Biochemist: The target is a flavin reductase-like domain protein, and the binder is a nanobody, both numbered sequentially along the chain rather than by an antibody scheme.

Target: MNKISLNTGITMFPMPAAVISVGFGEEANLITLAYIGKVCMNPPIIAISLQPKRHSYKLIEKHGEFVINYPTKDQLREMDYCGTRSGRDVNKWEDLNLTKEQGIVVQVPMVKEFPWNMECKVIKRIELGSHVCYFGEVVTTHSDSRFVTNNRLDPEKFNCFAYINGNYIGLQNGIIGNHGFSMK

Starting nanobody: QVQLVESGGGSVQAGGSLRLSCVASGDTFSIREMGWFRQAPGKEREGVAALNSFTSYTYYADSVKGRFTVSLDNAKNTVYLQMNSLKPEDTALYYCAARLSPTEDWLAPEKFDYWGQGTQVTVSA

Co-folded model of the target and the binder:
Amino acid sequence: MNKISLNTGITMFPMPAAVISVGFGEEANLITLAYIGKVCMNPPIIAISLQPKRHSYKLIEKHGEFVINYPTKDQLREMDYCGTRSGRDVNKWEDLNLTKEQGIVVQVPMVKEFPWNMECKVIKRIELGSHVCYFGEVVTTHSDSRFVTNNRLDPEKFNCFAYINGNYIGLQNGIIGNHGFSMK
Amino acid sequence: QVQLVESGGGSVQAGGSLRLSCVASGDTFSIREMGWFRQAPGKEREGVAALNSFTSYTYYADSVKGRFTVSLDNAKNTVYLQMNSLKPEDTALYYCAARLSPTEDWLAPEKFDYWGQGTQVTVSA
Repeated sequence: MNKISLNTGITMFPMPAAVISVGFGEEANLITLAYIGKVCMNPPIIAISLQPKRHSYKLIEKHGEFVINYPTKDQLREMDYCGTRSGRDVNKWEDLNLTKEQGIVVQVPMVKEFPWNMECKVIKRIELGSHVCYFGEVVTTHSDSRFVTNNRLDPEKFNCFAYINGNYIGLQNGIIGNHGFSMK
Repeated sequence: QVQLVESGGGSVQAGGSLRLSCVASGDTFSIREMGWFRQAPGKEREGVAALNSFTSYTYYADSVKGRFTVSLDNAKNTVYLQMNSLKPEDTALYYCAARLSPTEDWLAPEKFDYWGQGTQVTVSA
């Protein structure tokens, strides 16, 4: 094995990607982010990071809420659209025929057409270099029933994909091991 | 349940300064936004300033922009209103308020869930 040194840069493999809704009412907007991580189980906290120059930054600052909407792989066009345009310039809901759906707790709407939605309240923010990181407590999770088994996401039913270096990468379906299998 | 207690009111001559404080107690983690309101005799209660408890966002009534600053000390669960360049028309009973959900109408009193007892500010000509 011959290793080479590469220049710096953050390459996480694989990265999640989701469409984040922010704001509510007429100003509600959508943005695709890949800087997403589960960072705490109790309370359940997801971190998202975005640049202050983004239109959606102002909406998160203003309201302190967001919704994480996870599409299927058949909805990649909508995801890419939300990541390559600014809500300052276009109406993403109308352009993509997406429906604002009111959740249970936060004022920010869910994307009705996307099957997995997490309502989040900002509980902490940290200014970093190019990005602000928001820690959102997940206060309610919604799912299309097709993807749920025993009140949990079923990885055999939900076709996940990853984001790597500007590419949407399919994952092989099927469970290849369970947590703790090495203890047997 | 949230309790709010204001302090720092008083009398001052025009051009002077005062700093109001509002200490929150009880279920303070449920508070999403805090604000200051005022009511002069014979007038309706009006919004002065508000902030989001978890971000740095602030909102001000036009009549106080540039003169008043709202801030929050999370360690003390205390919101402040720094009032500079005070005018006789700022004379009012000042209330601290809190709400558990965001709204687009930042300074509408009907959108706030909890209220303090008020502290009097009197500005002499």

Where is the site?

Structural biologist: It centres on the target's helical stretch from Ile60 to His63. Around that lie strand residues, including Glu65, Lys121 to Ile123 and Arg125, and loop residues Phe24, Glu27, Gly64 and Gln107. Every structure and outcome here comes from computation, not measurement.

Biochemist: Do the binder changes S56M and L100I improve predicted binding?

Structural biologist: No, they make it much worse, leaving no reliable model of the complex. In the parent, our best design so far, Ser56 in CDR2 grazes target Glu61 and Arg125, while Leu100 in CDR3 makes no lasting contact. Methionine may crowd that charged edge, but either change could be responsible.

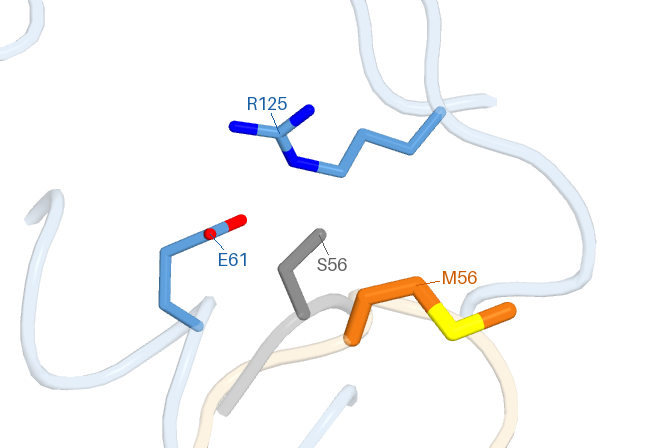
S56M beside target Glu61 and Arg125, with the old side chain gray, the new one orange and target residues blue. Dashes in these pictures mark polar contacts in a single prediction; only those that persist from model to model count as bonds in the text.

Biochemist: Is the mutant with E33A, F54L, Y57W and E104Q an upgrade or a downgrade?

Structural biologist: A large predicted downgrade, with no convincing placement. The parent's Phe54 rests on target Val122 and Ile123, and its Tyr57 on target Glu61 and Lys62. Resizing both CDR2 rings may spoil that fit. Glu33 in CDR1 only brushes target Lys62, and any benefit from removing Glu104's charge near target Glu27 is hidden.

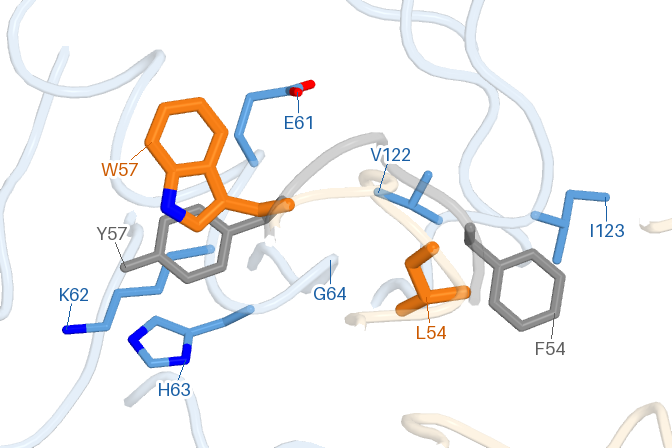
F54L and Y57W overlaid on the parent's pose, near target Glu61, Lys62, Val122 and Ile123.

Biochemist: Is binding gained or reduced with T103S?

Structural biologist: Gained, in the prediction, so this becomes the parent. Thr103 in CDR3 skims target Phe24 and His63; serine does the same and also brushes target Gln107. Dropping a methyl group may let the loop settle, though such faint contacts explain little.

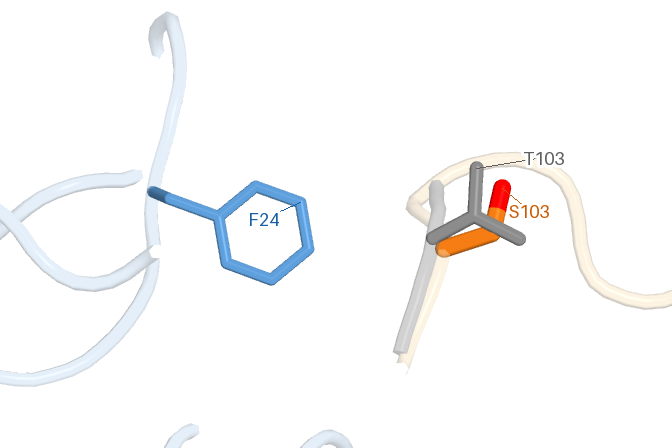
T103S beside target Phe24.

Biochemist: Gain, loss or no change from E33W with Y57E?

Structural biologist: A large predicted loss, and the docking becomes uncertain. The binder's Glu33 lightly touches target Lys62 and His63, where tryptophan may not fit. Replacing the binder's Tyr57 removes a ring lying along target Glu61 and Lys62, and could set one negative charge against another.

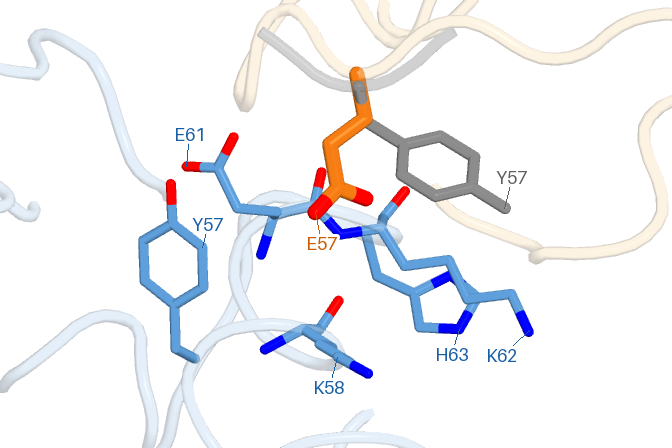
Y57E on the binder, overlaid on the parent's pose near the target's own Tyr57, Lys58, Glu61 and Lys62.

Biochemist: Say whether S56K, P102Y, S103Y and E104V together hurt or help.

Structural biologist: They hurt predicted binding badly, and no dependable pose emerges. In this parent, Ser56 hydrogen-bonds to target Glu61. Pro102 nestles against target Phe24, His63 and Glu65, its backbone bonding to target Gln107, and Glu104 also leans on that phenylalanine. Neighbouring tyrosines at 102 and 103 may overfill this space, though no change is tested alone.

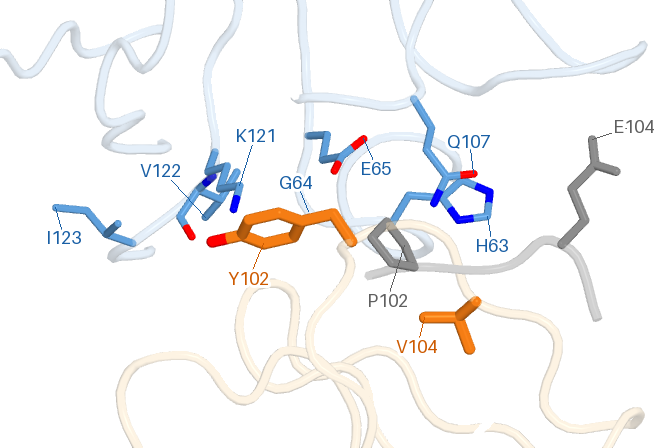
P102Y and E104V overlaid on the parent's pose, near target His63, Glu65 and Gln107.

Biochemist: Does combining R32K, E33D, T55D and Y57L improve binding?

Structural biologist: No, it is predicted to be far worse, with no settled arrangement. The parent's Arg32, in CDR1, hydrogen-bonds to the backbone of target Gly64 and Val122 and lies against target Lys121. Lysine keeps the charge but lacks arginine's forked, hydrogen-donating tip. The binder's Thr55 bonds to target Glu61's backbone, where aspartate could bring repulsion, and the Tyr57 ring goes too.

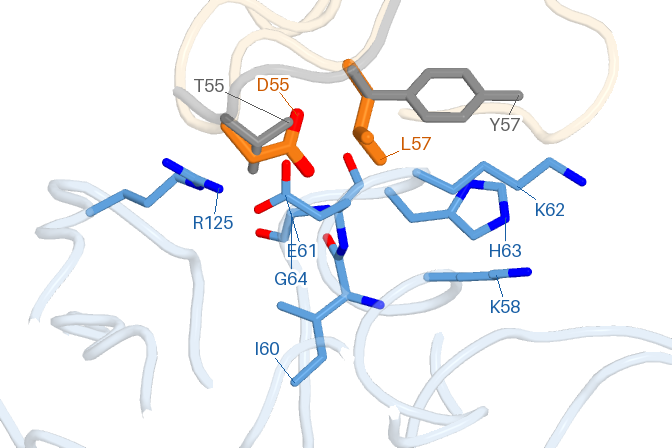
T55D and Y57L overlaid on the parent's pose, near target Glu61, Lys62 and Arg125.

Biochemist: Is the F54Y, T55N, Y57S and P102D mutant an upgrade or a downgrade?

Structural biologist: A steep downgrade in the prediction, which cannot place it with confidence. All these binder positions touch the target. Tyr54 would bring a hydroxyl to the greasy patch of target Val122 and Ile123, Asn55 and Ser57 would alter the fit against the helix, and Asp102 would put an acid near target Glu65. Any could contribute.

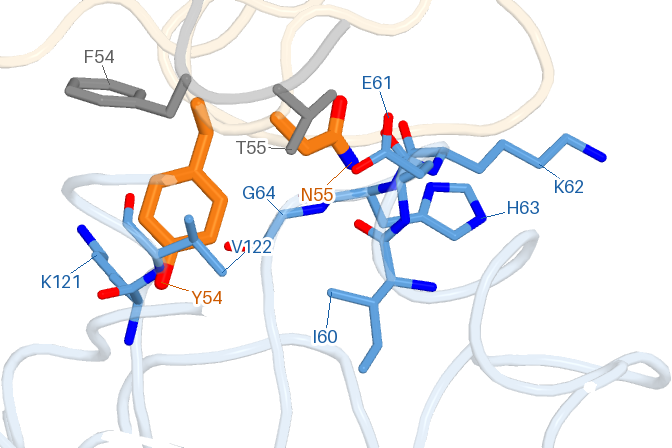
F54Y and T55N overlaid on the parent's pose, near target Glu61, Gly64 and Val122.

Biochemist: Is binding gained or reduced with S53A and E104N?

Structural biologist: Gained, by the model, and both changes carry forward. Binder position 53, in CDR2, makes no lasting contact either way. Glu104 simply leans on target Phe24, whereas Asn104 keeps that contact and hydrogen-bonds to Phe24's backbone and to target His63. The binder's Asn52 also picks up a bond to target Lys62's backbone. A short, neutral amide plausibly suits a spot near target Glu27, but S53A may share the credit.

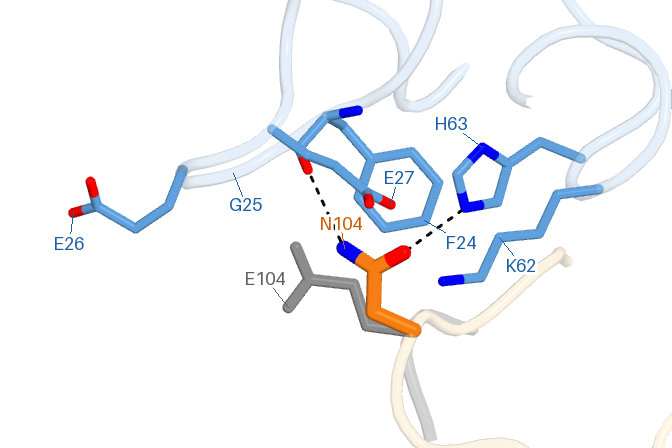
E104N near target Phe24, Glu27 and His63.

Biochemist: Gain, loss or no change from N52I, T55I, Y57L and P102A?

Structural biologist: A heavy predicted loss, without a trustworthy pose. The parent's Asn52 and Thr55, both in CDR2, hydrogen-bond to the target backbone across Glu61, Lys62 and His63, which isoleucine side chains cannot do. Leu57 and Ala102 also offer less surface than the rings they replace.

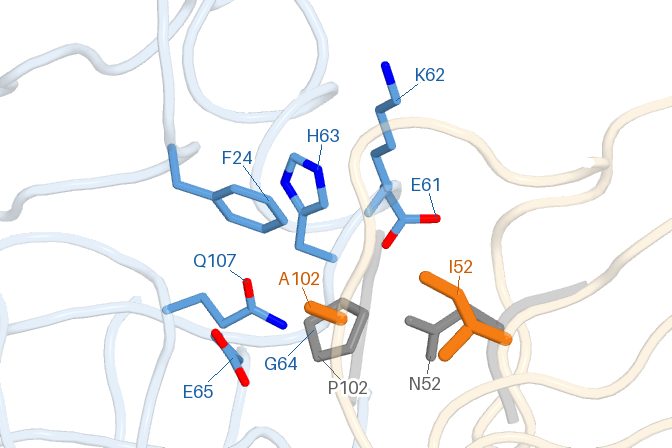
P102A and N52I overlaid on the parent's pose, near target Phe24, Lys62, His63 and Glu65.

Biochemist: Say whether L100G hurts or helps.

Structural biologist: Neither; predicted binding is about the same, so the parent stays. Neither leucine nor glycine here holds a contact with the target. The binder's Asn52 loses its bond to target Lys62's backbone, which suggests that bond is dispensable.

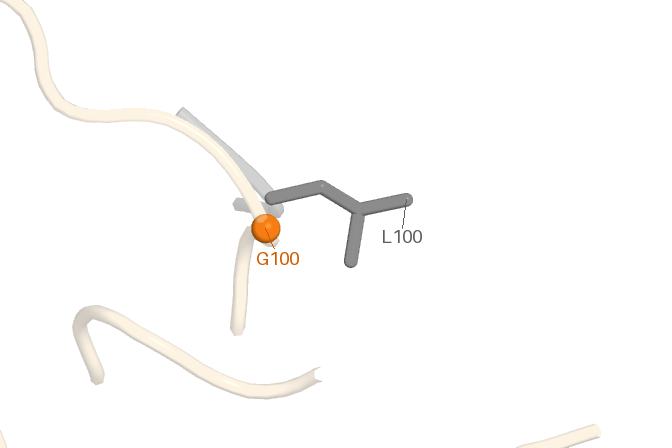
L100G, with no target residue close enough to be drawn.

Biochemist: Do R32Y, Y57P, S101G and S103I improve binding?

Structural biologist: No, the prediction is far worse and the placement unreliable. Tyrosine is unlikely to reproduce Arg32's bonds to the target backbone, and proline replaces the Tyr57 ring while constraining CDR2. The binder's Ser101 only grazes target Gln107, and its Ser103 target Phe24 and His63, but changing them could reshape CDR3.

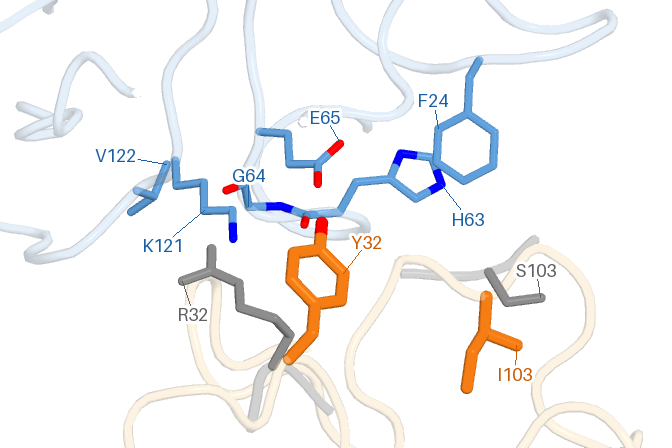
R32Y and S103I overlaid on the parent's pose, near target Phe24, His63, Gly64 and Val122.

Biochemist: Is N104Y an upgrade or a downgrade?

Structural biologist: A large predicted downgrade, and this change alone is enough to leave the complex ill-defined. The parent's Asn104 hydrogen-bonds to target His63 and the backbone of target Phe24. The earlier glutamate docks without those bonds, so their loss is probably not the whole reason; the ring may be too bulky.

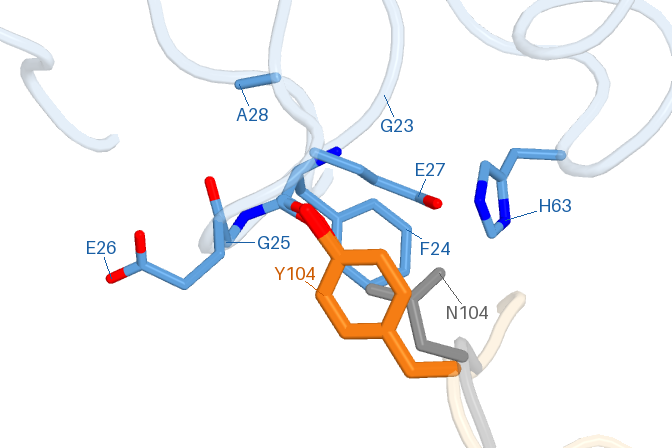
N104Y near target Phe24, Glu27 and His63.

Biochemist: Is binding gained or reduced with N52D, F54L, P102L and N104L?

Structural biologist: Sharply reduced, according to the prediction, with no credible docking. Unlike the parent's Asn52, aspartate cannot donate a side-chain hydrogen bond to the target backbone, and Leu104 likewise gives up an amide. Leucines at 54 and 102 remain hydrophobic but may not match the shapes of phenylalanine and proline.

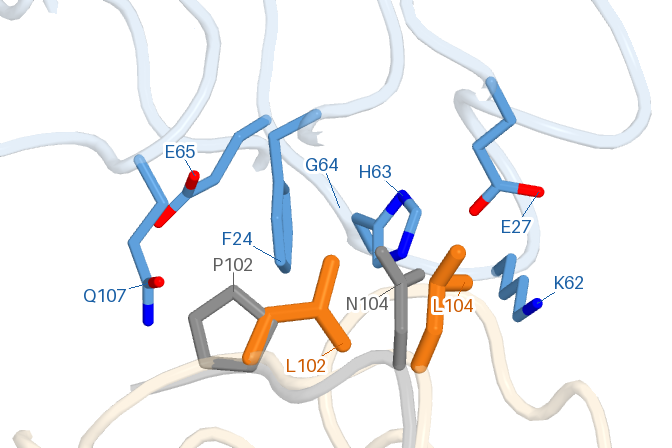
N104L and P102L overlaid on the parent's pose, near target Phe24, His63, Glu65 and Gln107.

Biochemist: Gain, loss or no change from S56N, L100G, S103H and F112Y?

Structural biologist: A predicted gain, making this the parent. Asn56 keeps serine's backbone bond to target Glu61, gives up the side-chain bond, and settles against target Arg125. His103 skims target Phe24 and His63 as serine does, while Gly100 and Tyr112 in CDR3 make no lasting contact.

Elsewhere, the binder's Glu33 now hydrogen-bonds to target His63, and its Asn52 and Trp106 close against that histidine, although Asn52 loses its bond to target Lys62. This snugger fit may explain the gain. L100G is neutral alone, and the other changes cannot be separated.

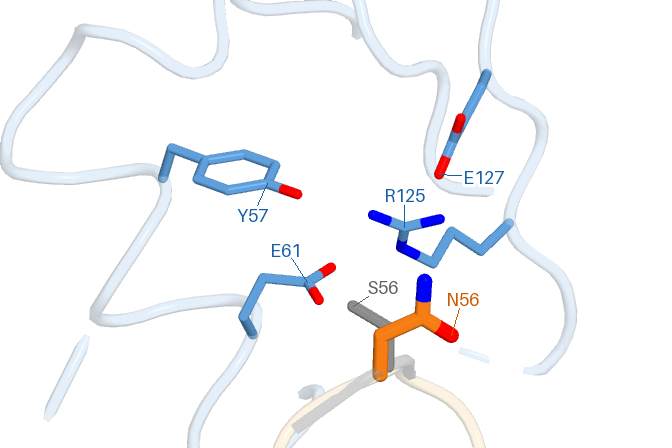
S56N near target Glu61, Arg125 and Glu127.

Biochemist: Say whether N52R with P102F hurts or helps.

Structural biologist: It hurts greatly in the model, which finds no convincing pose. The parent's Asn52 and Pro102 both sit against target His63, with the asparagine bonded to its backbone. Much larger side chains probably crowd it.

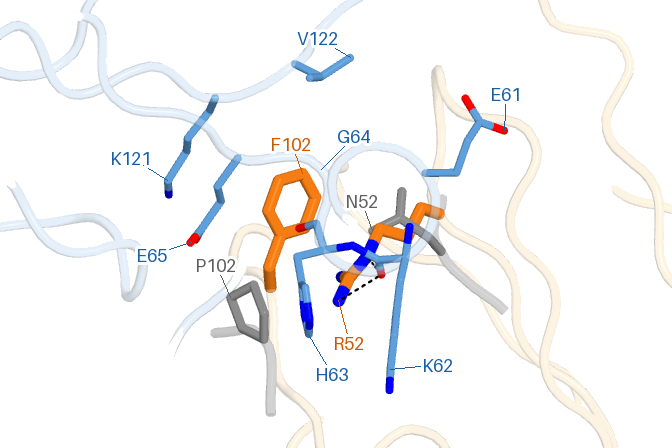
P102F and N52R overlaid near target His63, Gly64 and Glu65.

Biochemist: Does N52K improve binding?

Structural biologist: No, predicted binding is much worse and the pose uncertain. Lysine can donate hydrogen bonds, but it is long and charged where the parent has a compact amide against target His63. Every replacement at binder position 52 comes with a steep drop, and this isolated one suggests asparagine's particular fit matters.

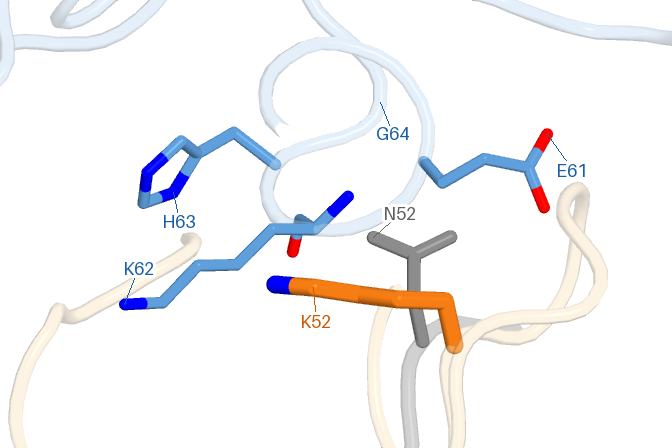
N52K near target Glu61, Lys62, His63 and Gly64.

Biochemist: Is the F54L, T55A, N56S and W106Y mutant an upgrade or a downgrade?

Structural biologist: A big predicted downgrade, with no well-defined complex. Every side chain shrinks. That could loosen the binder's contact with target Val122 and Ile123 at position 54, and with target Lys62 and His63 at 106 in CDR3. Ala55 lacks the hydroxyl for bonding to target Glu61. Ser56 works in earlier parents, so it is a less likely culprit.

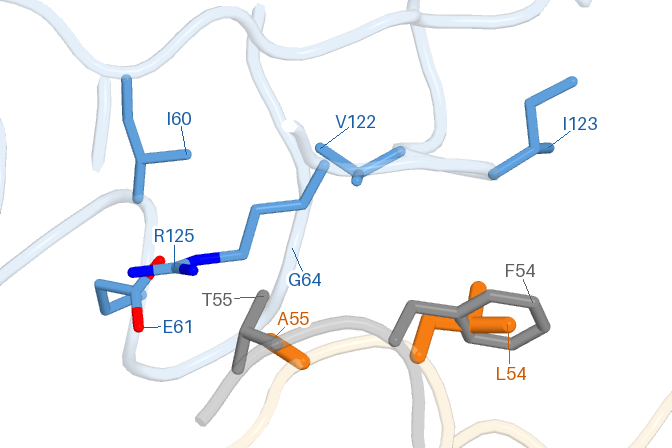
F54L and T55A overlaid on the parent's pose, near target Glu61, Val122 and Ile123.

Biochemist: Which design comes out best?

Structural biologist: The current parent, which differs from the start by S53A, S56N, L100G, T103H, E104N and F112Y. It is predicted to bind far better, with a confidently modelled interface.

Final nanobody: QVQLVESGGGSVQAGGSLRLSCVASGDTFSIREMGWFRQAPGKEREGVAALNAFTNYTYYADSVKGRFTVSLDNAKNTVYLQMNSLKPEDTALYYCAARGSPHNDWLAPEKYDYWGQGTQVTVSA

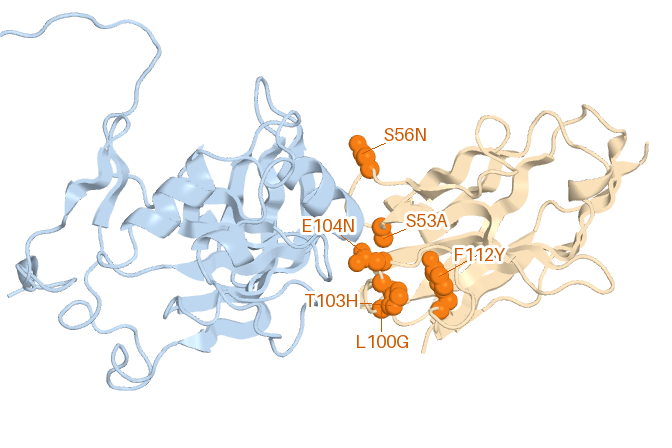
The final complex, with the target pale blue, the binder pale orange and side chains that differ from the start as orange spheres.

Biochemist: So what does this target want from a binder?

Structural biologist: The predictions favor compact polar side chains around its helix and nearby loop: the binder's Asn52 and Thr55 bonding to the helix backbone, Asn104 bridging target Phe24 and His63, and Glu33 reaching that same histidine. Binder Arg32 supplies hydrogen bonds to the backbone of target Gly64 and Val122.

Rings provide the packing, with binder Phe54 on target Val122 and Ile123, Tyr57 and Trp106 along the helix, and little Pro102 against target Phe24, His63 and Glu65. Binder positions 56, 100 and 103 accept some variation, though not necessarily any residue.

The predictions most clearly disfavor lysine at 52 and tyrosine at 104. They also argue against replacing several close contacts at once, although those mutants leave each residue's individual importance uncertain.